The target is a polyhydroxyalkanoic acid system protein from a Planctomycetota bacterium, and the sequence used may be a single domain of it.

Target sequence: MPRFSVEVPHSLTQEEAVGRVQGLLQRVKDKYQDQVSELEEAWTDNVLAFKFKTYGFKIGGKLTAAANNVKIDGELPIAAMMFKGRIEQTIRDELAKRLA

Starting binder: NNPGGVSLLAQAILLDVLIKIPVSIQKAMPITLKYEKKVKERGGKITEEEKREMKKEMLKEFDENIEELNKEMDD

Modelled complex:
């Protein structure tokens, strides 16, 4: 099973992050509500276990939100294997941009 | 057990990014049908050159769709 792993540093304070997150999660969920199914999310300490289905892809993994970085480890369906490098790059670039 | 602001921000970004990726893969998939039809009509098997060109086209379509979706988001 193909896996991906991305780690991105950040230096946001709690206050900076709160300011950026205001309503974002709900807006993202509302925007993609019809495109995502079987969404499961569970936080244990600073680790989010997630899984969902979208556009026929089943995606799952974990996000670790540490004080100075964010790490994502997940599994991809086999059909996505040729895109693995682009997927990791996309995730890294978007996280780096929005956590800067 | 509720995470702080960084955790919530990362969760929101992650969800947004992980949905864009399958959308962009789906946008590239018709390219495989284009090559499949071309090879079937020609006969024989897909060549290594055709595989490379198909992959290049698919990655280009993926990249363009990600960029398009990013434009639709708030800056």
């Amino acid at each position: 099973m193909p896996r991906f792993s991305v780690e991105v540093p950040h230096s946001l304070t709690q206050e900076e992050a709160v300011g950026r997150v205001q309503g974002l999660l709900q807006r993202v969920k509302d925007k993609y509500q019809d495109q995502v199914s079987e969404l499961e999310e569970a936080w244990t300490d600073n680790v989010l276990a997630f899984k969902f289905k979208t556009y026929g892809f089943k995606i799952g993994g974990k996000l670790t939100a540490a004080a100075n970085n964010v790490k994502i480890d997940g599994e991809l369906p086999i059909a996505a294997m040729m895109f693995k490098g682009r997927i990791e790059q996309t995730i890294r670039d978007e996280l780096a941009k929005r956590l800067a | 057990n509720n995470p702080g602001g960084v955790s919530l921000l990362a969760q929101a970004i992650l969800l947004d990014v992980l949905i864009k990726i399958p959308v962009s893969i789906q946008k590239a998939m018709p390219i495989t049908l284009k090559y499949e039809k071309k090879v079937k009509e020609r006969g024989g098997k897909i060549t290594e050159e055709e595989k490379r060109e198909m992959k290049k086209e698919m990655l280009k379509e993926f990249d363009e769709n990600i960029e398009e979706l990013n434009k639709e988001m708030d800056d």

The site was a long, largely hydrophobic groove. Target strands supplied Trp43, Phe50, Phe52 and Leu63, while flanking helices supplied Leu25, Phe83 and Ile91, along with the charged Arg86, Glu94 and Arg98. The binder's first helix lay in the groove, and its second ran beside the target from Met82 to Glu94.

All structures and outcomes here were computed, not measured: changes in binding reflect how a structure prediction model scored each variant's interface. Each variant was built on and compared with the best design so far, called the template.

## Variant 1: I13T

The binder's Ile13 lay against the target's Leu95, Arg98 and Leu99. Changing it to threonine left the prediction essentially level, and the template was kept. Thr13 touched Glu94 instead of Leu99, suggesting that this partly charged patch could accommodate a smaller, more polar side chain.

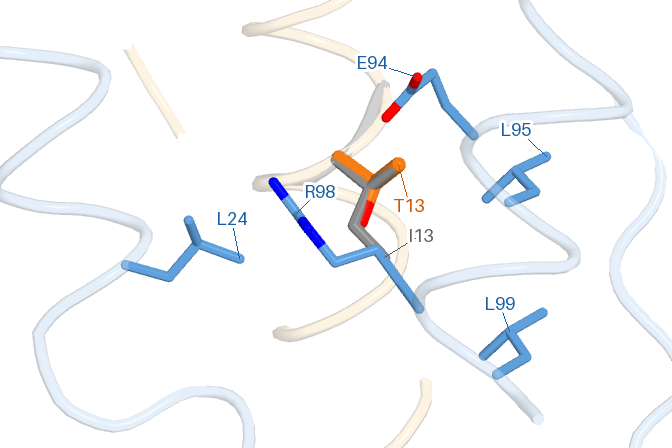
I13T beside target Glu94, Leu95, Arg98 and Leu99, with the old side chain gray, the new one orange and target residues blue. Each close-up shows one of several predicted models, with close polar atoms joined by dashes; the discussion ignores those that don't recur across predictions.

## Variant 2: L15Y, V17S, V23I, L59F

Leu15 had contacted the target's Val28, Lys29 and Phe52, and Val17 its Ile91 and Glu94. Val23 had rested on target Tyr55, and Leu59 on Phe83 and Arg86. Together the four changes were predicted to stabilize the complex, and this became the template.

Tyr15 reached target Leu39, Leu48, Phe50 and Phe52 and hydrogen-bonded to Glu41, a plausible fit for a ring with a polar tip. Phe59 added target Met82, Ile23 stayed on Tyr55, and Ser17 only grazed valine's old partners. The gain could not be assigned to any one change.

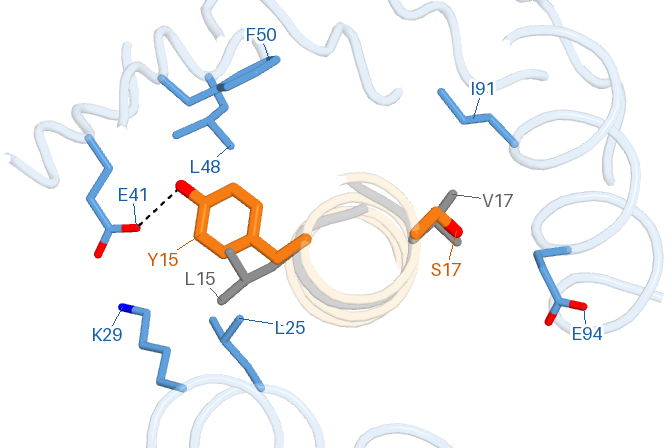
L15Y and V17S with target Glu41, Leu48, Phe50, Ile91 and Glu94.

## Variant 3: L9W, L14N, Q26H

Leu9 had sat among the target's Ala17, Arg20, Val21 and Leu99, and Leu14 among Phe50, Leu63, Ile72 and Ile91. Gln26 had brushed target Tyr55 and Phe57. The variant scored below the template.

Trp9 reached target Leu12 and Arg98, Asn14 lost Ile91, and His26 leaned on Tyr55. The binder's Tyr15 also slipped off target Leu48 and Phe52. The bulky tryptophan may have shifted the helix, though the contacts did not single out a cause.

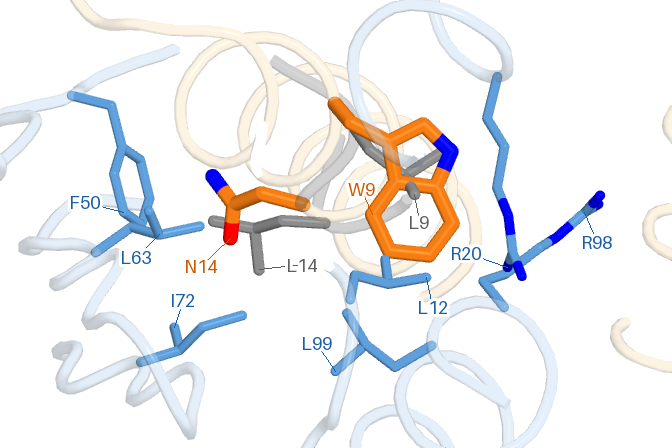
L9W and L14N near target Leu12, Arg20, Phe50, Leu63 and Ile72.

## Variant 4: S17K, F59L, D63W, I66N

Ser17 had grazed the target's Ile91 and Glu94. On the second helix, Phe59 had covered target Met82, Phe83 and Arg86, Asp63 had formed a salt bridge with Arg86, and Ile66 had met Thr90. The result was a predicted loss.

Lys17 lay along target Thr90, Ile91 and Glu94, but Leu59 lost Arg86 and Asn66 hardly reached Thr90. Trp63 touched Arg86 and Gln89 with no charge to pair with the arginine. A looser hold by the second helix was the likely cost.

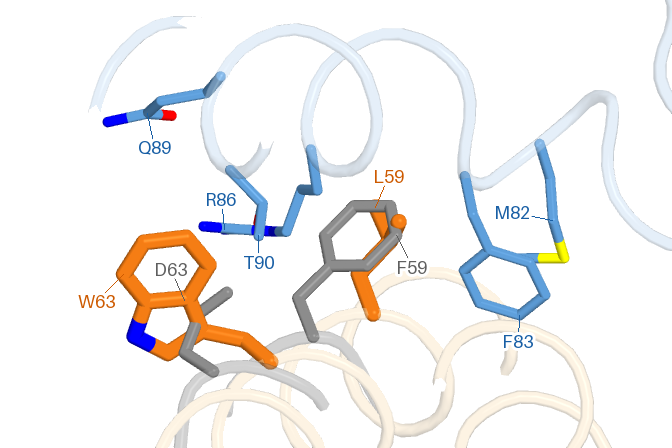
F59L and D63W facing target Met82, Phe83, Arg86 and Gln89.

## Variant 5: G4R, A10D, L14E, M58Q

Gly4 had skimmed the target's Gln14, and Met58 had covered Met82 and Phe83. In the groove, Ala10 had faced target Leu63 and Val70, with Leu14 nearby against Phe50 and Ile72. This variant came out far behind in the prediction, and the model could not place it reliably. Burying two carboxylates among nonpolar side chains, with no compensating charge, was probably too expensive.

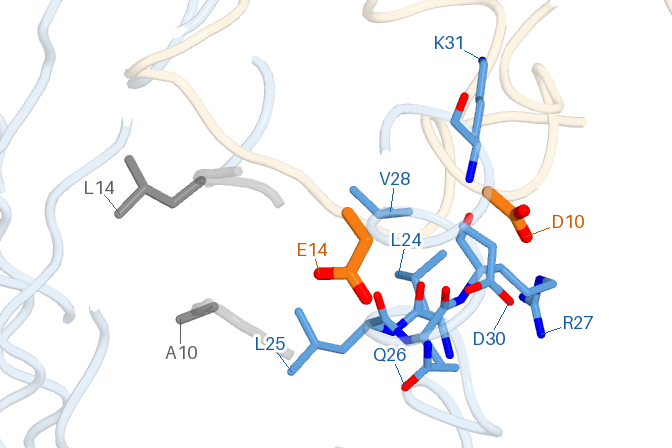
L14E and A10D laid onto the template's pose, with target Leu24, Leu25, Val28 and Lys31.

## Variant 6: D75N

Asp75, the binder's last residue, had no persistent contact with the target. Its amide counterpart scored about level with the template and was not adopted. Asn75 made no lasting contact either, so the charge here seemed unimportant.

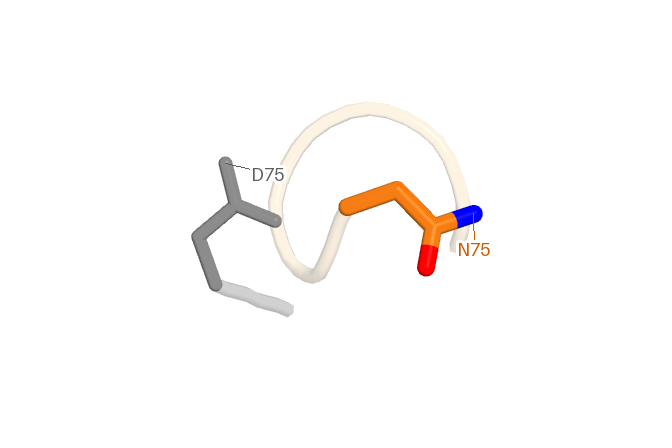
D75N, with the old binder laid onto the new pose and no target residue close enough to draw.

## Variant 7: N65V

Asn65, on the second helix, also lacked a steady partner on the target. Valine brought neither a predicted gain nor a loss, and the template stood. It too stayed off the interface, presumably leaving its hydrophobic surface nothing to cover.

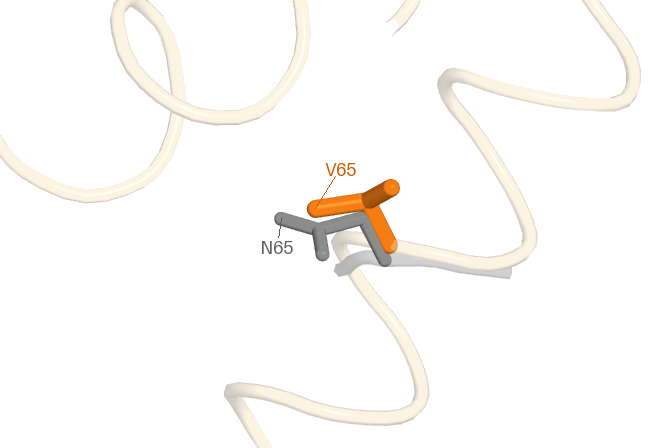
N65V, with no target residue near enough to show.

## Variant 8: Q11N, Y15W, L18D, E72R

Gln11 had hydrogen-bonded to the target's Glu41 and Trp43, and Tyr15 to Glu41. Leu18 had nestled against target Phe50, Phe52 and Ile59, while Glu72 had paired with Lys31. These changes were predicted to destabilize the complex severely, and no trustworthy binding mode emerged.

An aspartate facing two phenylalanines was an obvious suspect. However, shortening Gln11, removing the tyrosine hydroxyl and reversing the charge at 72 could each have broken a polar link as well.

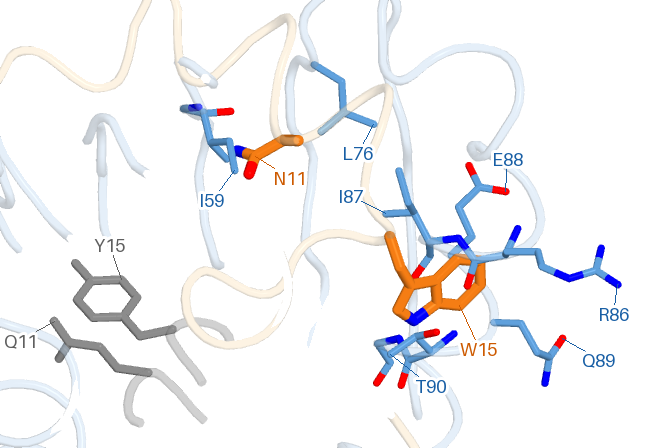
Y15W and Q11N superimposed on the template's pose, with target Ile59, Leu76, Ile87 and Ile91.

## Variant 9: L18K, K20M, I25E

Leu18 had occupied the pocket by the target's Phe50 and Phe52, Lys20 had just reached Tyr32, and Ile25 had fitted between Phe57, Ala80 and Phe83. The predicted loss was large, leaving the binder's position uncertain. Both 18 and 25 now carried charges into aromatic surroundings. Alongside variant 8, this suggested that neither sign of charge suited position 18, although neither was tested alone.

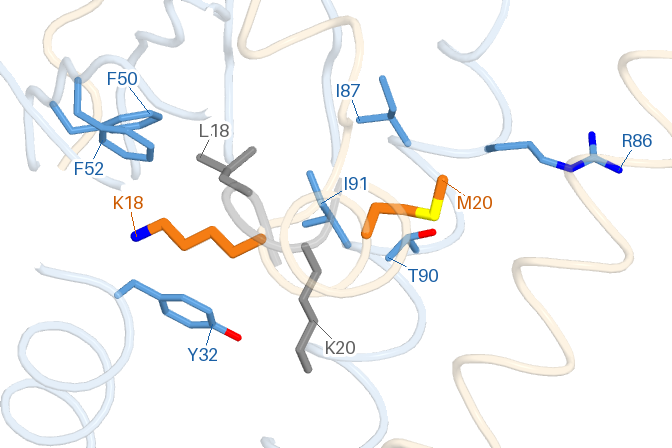
L18K and K20M laid onto the template's pose, near target Tyr32, Phe50, Phe52 and Ile91.

## Variant 10: D16S, I21Q, I25L, K55M

Asp16 had touched the target's Val28 and hydrogen-bonded to Tyr32. Ile21 had contacted target Ile87, Thr90 and Ile91, Ile25 had met Phe57, Ala80 and Phe83, and Lys55 had skimmed Met82. The variant scored far below the template and had no dependable docked structure. A polar glutamine between target isoleucines may have been responsible, perhaps compounded by serine being too short for the Tyr32 bond.

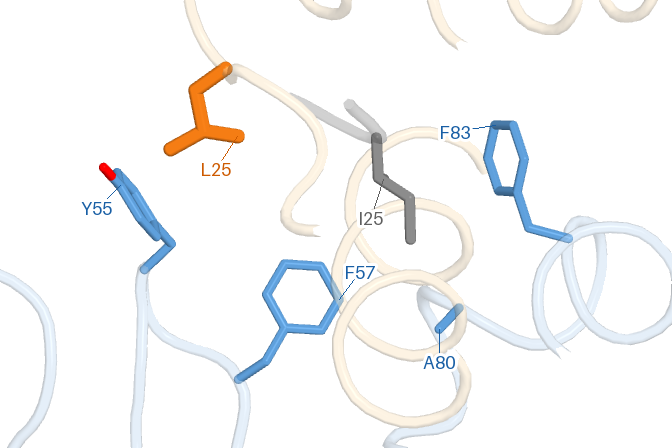
I25L overlaid on the template's pose, with target Tyr55, Phe57, Ala80 and Phe83.

## Variant 11: A10W, F62Y, D63W

Ala10 had tucked against the target's Leu63 and Val70, Phe62 had lain on Phe83 and Arg86, and Asp63 had paired with Arg86. The combination fell far behind in the prediction.

Trp10 touched much more of the target, including His10, Leu12 and Leu99, but the binder's Val6 and Leu9 lost contacts, as though the ring had wedged them away. Tyr62 gained a hydrogen bond to target Thr90, while Trp63 again gave up the salt bridge.

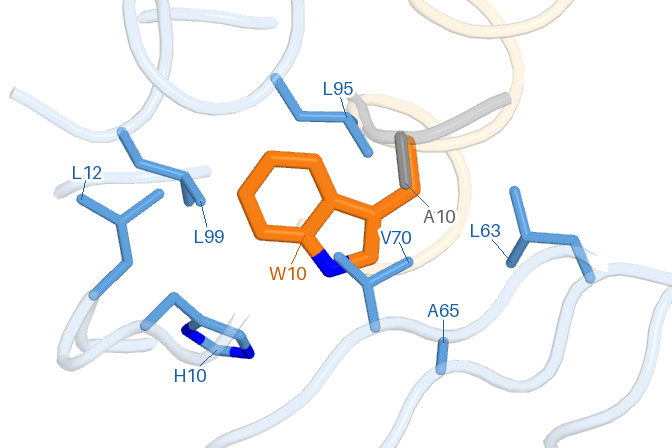
A10W among target His10, Leu12, Leu63, Val70 and Leu99.

## Variant 12: F62Y

Here only Phe62, the ring against the target's Phe83 and Arg86, was changed. Tyrosine gave a predicted gain and was carried into the new template. It preserved both contacts and added a hydrogen bond to target Thr90, the likely source of the benefit. The loss in variant 11 therefore probably came from one or both tryptophans.

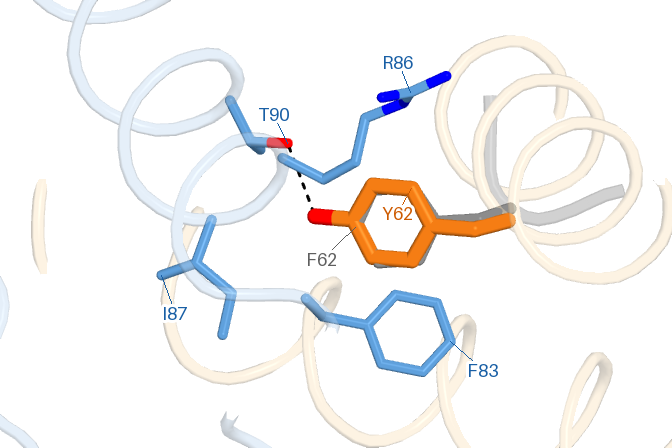
F62Y with target Phe83, Arg86, Ile87 and Thr90.

## Variant 13: S7M, Q11Y, I21L, M73W

Ser7 had rested on the target's Trp43, and Gln11 had bonded to Glu41 and Trp43. Ile21 had spanned target Ile87, Thr90 and Ile91, while Met73 had only brushed Leu24, Lys31 and Arg98. The variant scored below the template.

Met7 and Trp73 both made broader contact. Yet Tyr11 lost the bond to target Trp43, Leu21 retained only Ile87, and the binder's Leu14 left target Leu63. Added bulk may have disturbed the existing fit.

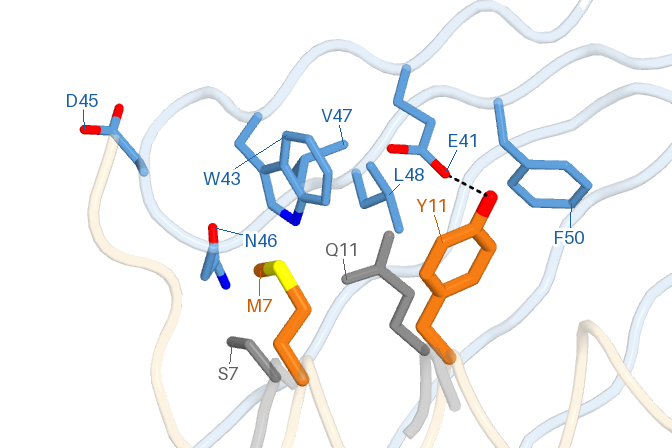
Q11Y and S7M beside target Glu41, Trp43, Leu48 and Phe50.

## Variant 14: G4S, I13T, P22A

Gly4 had skimmed the target's Gln14, Ile13 had touched Glu94, Leu95, Arg98 and Leu99, and Pro22 had met Thr54, Phe57 and Ile59. This set came out ahead in the prediction and became the template.

The contacts offered little explanation: Ser4 remained marginal, Thr13 kept target Glu94 and Leu95, and Ala22 kept only Phe57. Since I13T alone had been neutral earlier, one possibility is that replacing proline let the first helix settle more regularly. The binder's Leu8 did newly reach target Val21, and Ile19 reached Thr54.

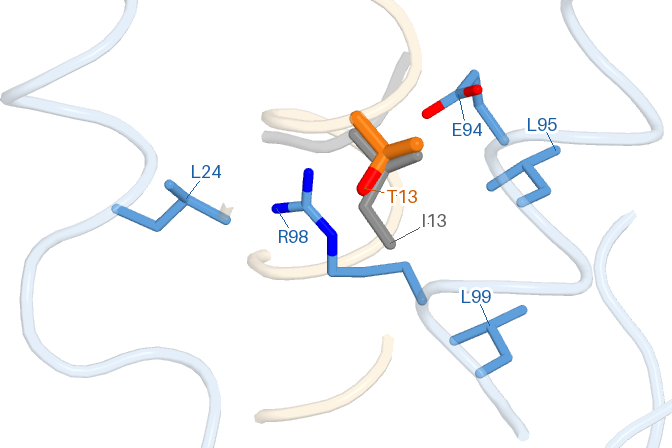
I13T next to target Glu94, Leu95, Arg98 and Leu99.

## Variant 15: S7A, K20M, I31V

Ser7 had contacted the target's Trp43, Lys20 had grazed Tyr32, and Ile31 had no regular partner. The changes were predicted to destabilize the complex substantially.

Ala7 stayed on target Trp43, Met20 brushed Thr90, and Val31 picked up Phe83. The binder's Gln11, Leu14 and Tyr15 each lost some packing, but these shifts did not readily account for so large a drop.

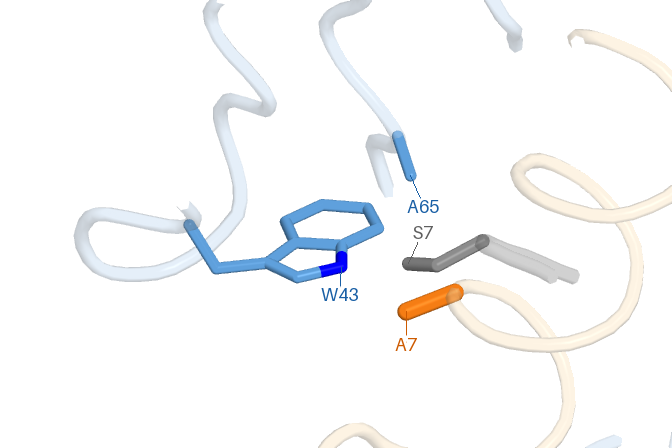
S7A with target Trp43 and Ala65.

## Variant 16: S4N, K20Q, Y62R, N70T

Ser4 and Lys20 had lightly touched the target's Gln14 and Tyr32, respectively. Tyr62 had covered target Phe83 and Arg86 and bonded to Thr90, while Asn70 had bonded to Glu94. A large predicted loss followed.

Asn4 and Gln20 remained peripheral, whereas Arg62 and Thr70 made no sustained contact. The second helix had probably lost important anchoring, and the new arginine may have been repelled by target Arg86.

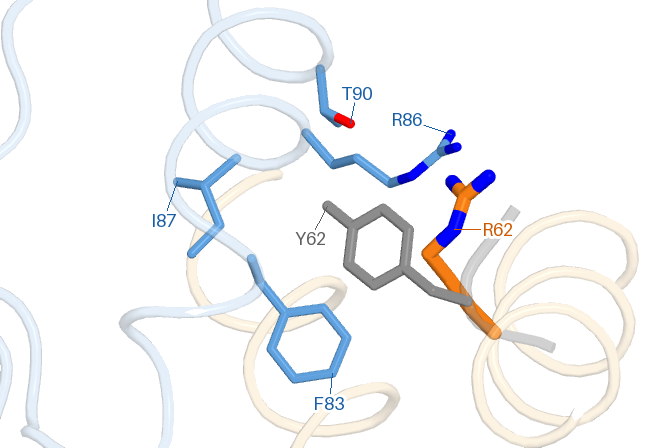
Y62R near target Phe83, Arg86, Ile87 and Thr90.

## Variant 17: L14N

Leu14 had been enclosed by the target's Phe50, Leu63, Ile72 and Ile91. With asparagine there, the variant scored about the same as the template, which was retained.

Asn14 kept all those partners except Ile91, and the binder's Tyr15 shifted, losing its bond to target Glu41. This tolerance was surprising in so hydrophobic a pocket, but asparagine is uncharged and shaped somewhat like leucine. It also made L14N a less likely cause of the loss in variant 3.

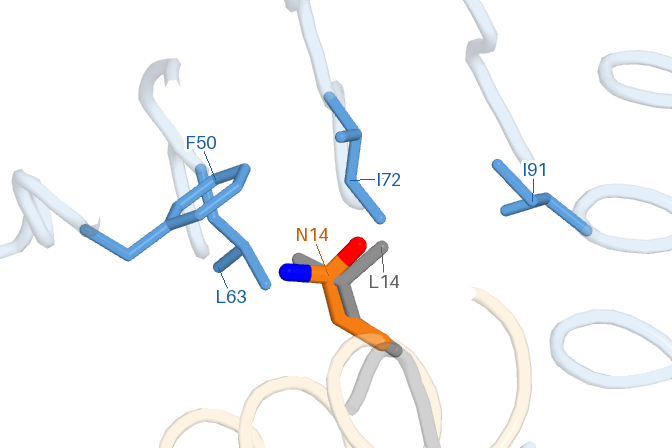
L14N among target Phe50, Leu63, Ile72 and Ile91.

## Variant 18: V6I, D16E, A28K, M58R

Val6 had met the target's His10 and Ala17, and Asp16 had touched Val28 and bonded to Tyr32. Ala28 and Met58 had both lain against target Phe83, with Met58 also on Met82. The variant ended far behind in the prediction.

Ile6 and Arg58 kept the old partners, Glu16 traded the Tyr32 bond for a salt bridge with target Arg98, and Lys28 left Phe83. Positive charges beside the nonpolar Met82 and Phe83 probably hurt, and the lost hydrogen bond may have contributed.

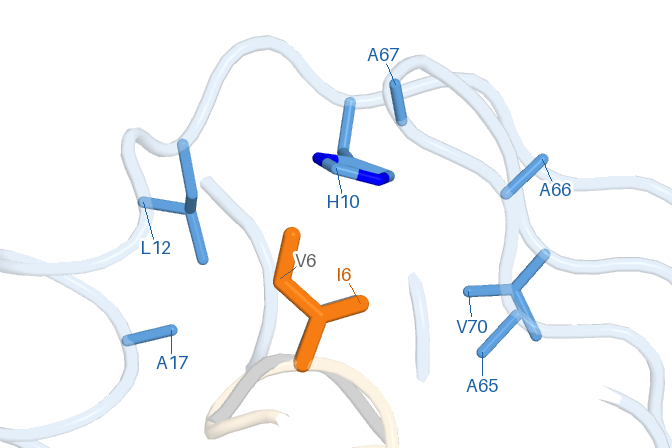
V6I near target His10, Leu12, Ala17 and Val70.

## Variant 19: P3L, Y15L, I23V, Y62F

Pro3 had rested on the target's Trp43 and Ile23 on Tyr55. Tyr15 and Tyr62 had combined ring packing with hydrogen bonds to target Glu41 and Thr90, respectively. The prediction hardly moved, so the template stayed.

Leu3 and Val23 kept the same partners, Leu15 returned to target Val28, Lys29 and Phe52, and Phe62 remained on Phe83 and Arg86. Both hydroxyl bonds had gone, so neither appeared indispensable, although another change might have masked the cost.

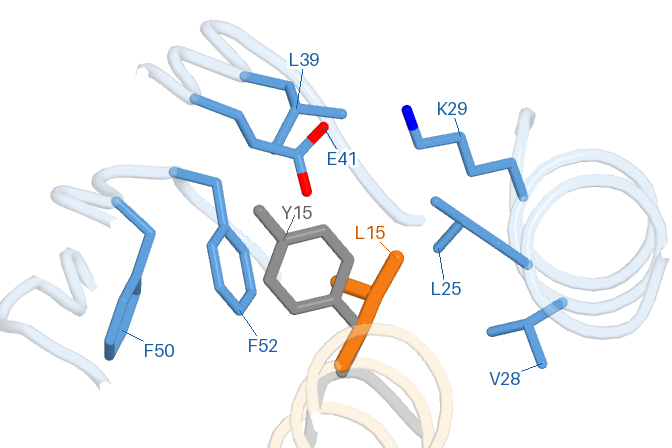
Y15L with target Val28, Lys29, Glu41, Phe50 and Phe52.

## The resulting design

Variant 14 was the best overall, carrying G4S, I13T, L15Y, V17S, P22A, V23I, L59F and F62Y. It scored far above the starting binder, with a confidently predicted interface.

Final binder: NNPSGVSLLAQATLYDSLIKIAISIQKAMPITLKYEKKVKERGGKITEEEKREMKKEMFKEYDENIEELNKEMDD

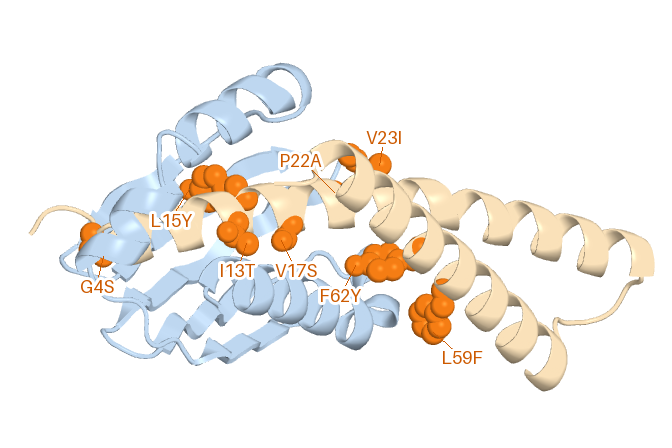
The whole final complex, with the target pale blue, the binder pale orange and side chains that differ from the start as orange spheres.

## What this target wants

The predictions favored a first helix with an uncharged face toward the groove: a small residue at binder position 10, leucine at 18 and isoleucines at 21 and 25. Position 14 accepted leucine or asparagine, and 15 tyrosine or leucine. Along the groove's edges, the best design retained Gln11 bonded to target Glu41 and Trp43, and Asp16 bonded to target Tyr32. Alanine at 22 accompanied a predicted gain.

On the second helix, they favored Met58 and Phe59 over the target's Met82 and Phe83, and an aromatic ring at 62. Tyrosine there, reaching target Thr90, was the only change to give a predicted gain on its own. Asp63 paired with target Arg86 and Asn70 bonded to target Glu94 also looked worth keeping.

The predictions disfavored charges at binder positions 10, 14, 18, 25, 28, 58 and 62, and tryptophan at 9, 10 or 63. Those changes all came in groups, so the individual blame remains an inference. Larger side chains often touched more of the target in variants that scored lower, so matching the groove's shape and polarity appeared to matter more than adding contact.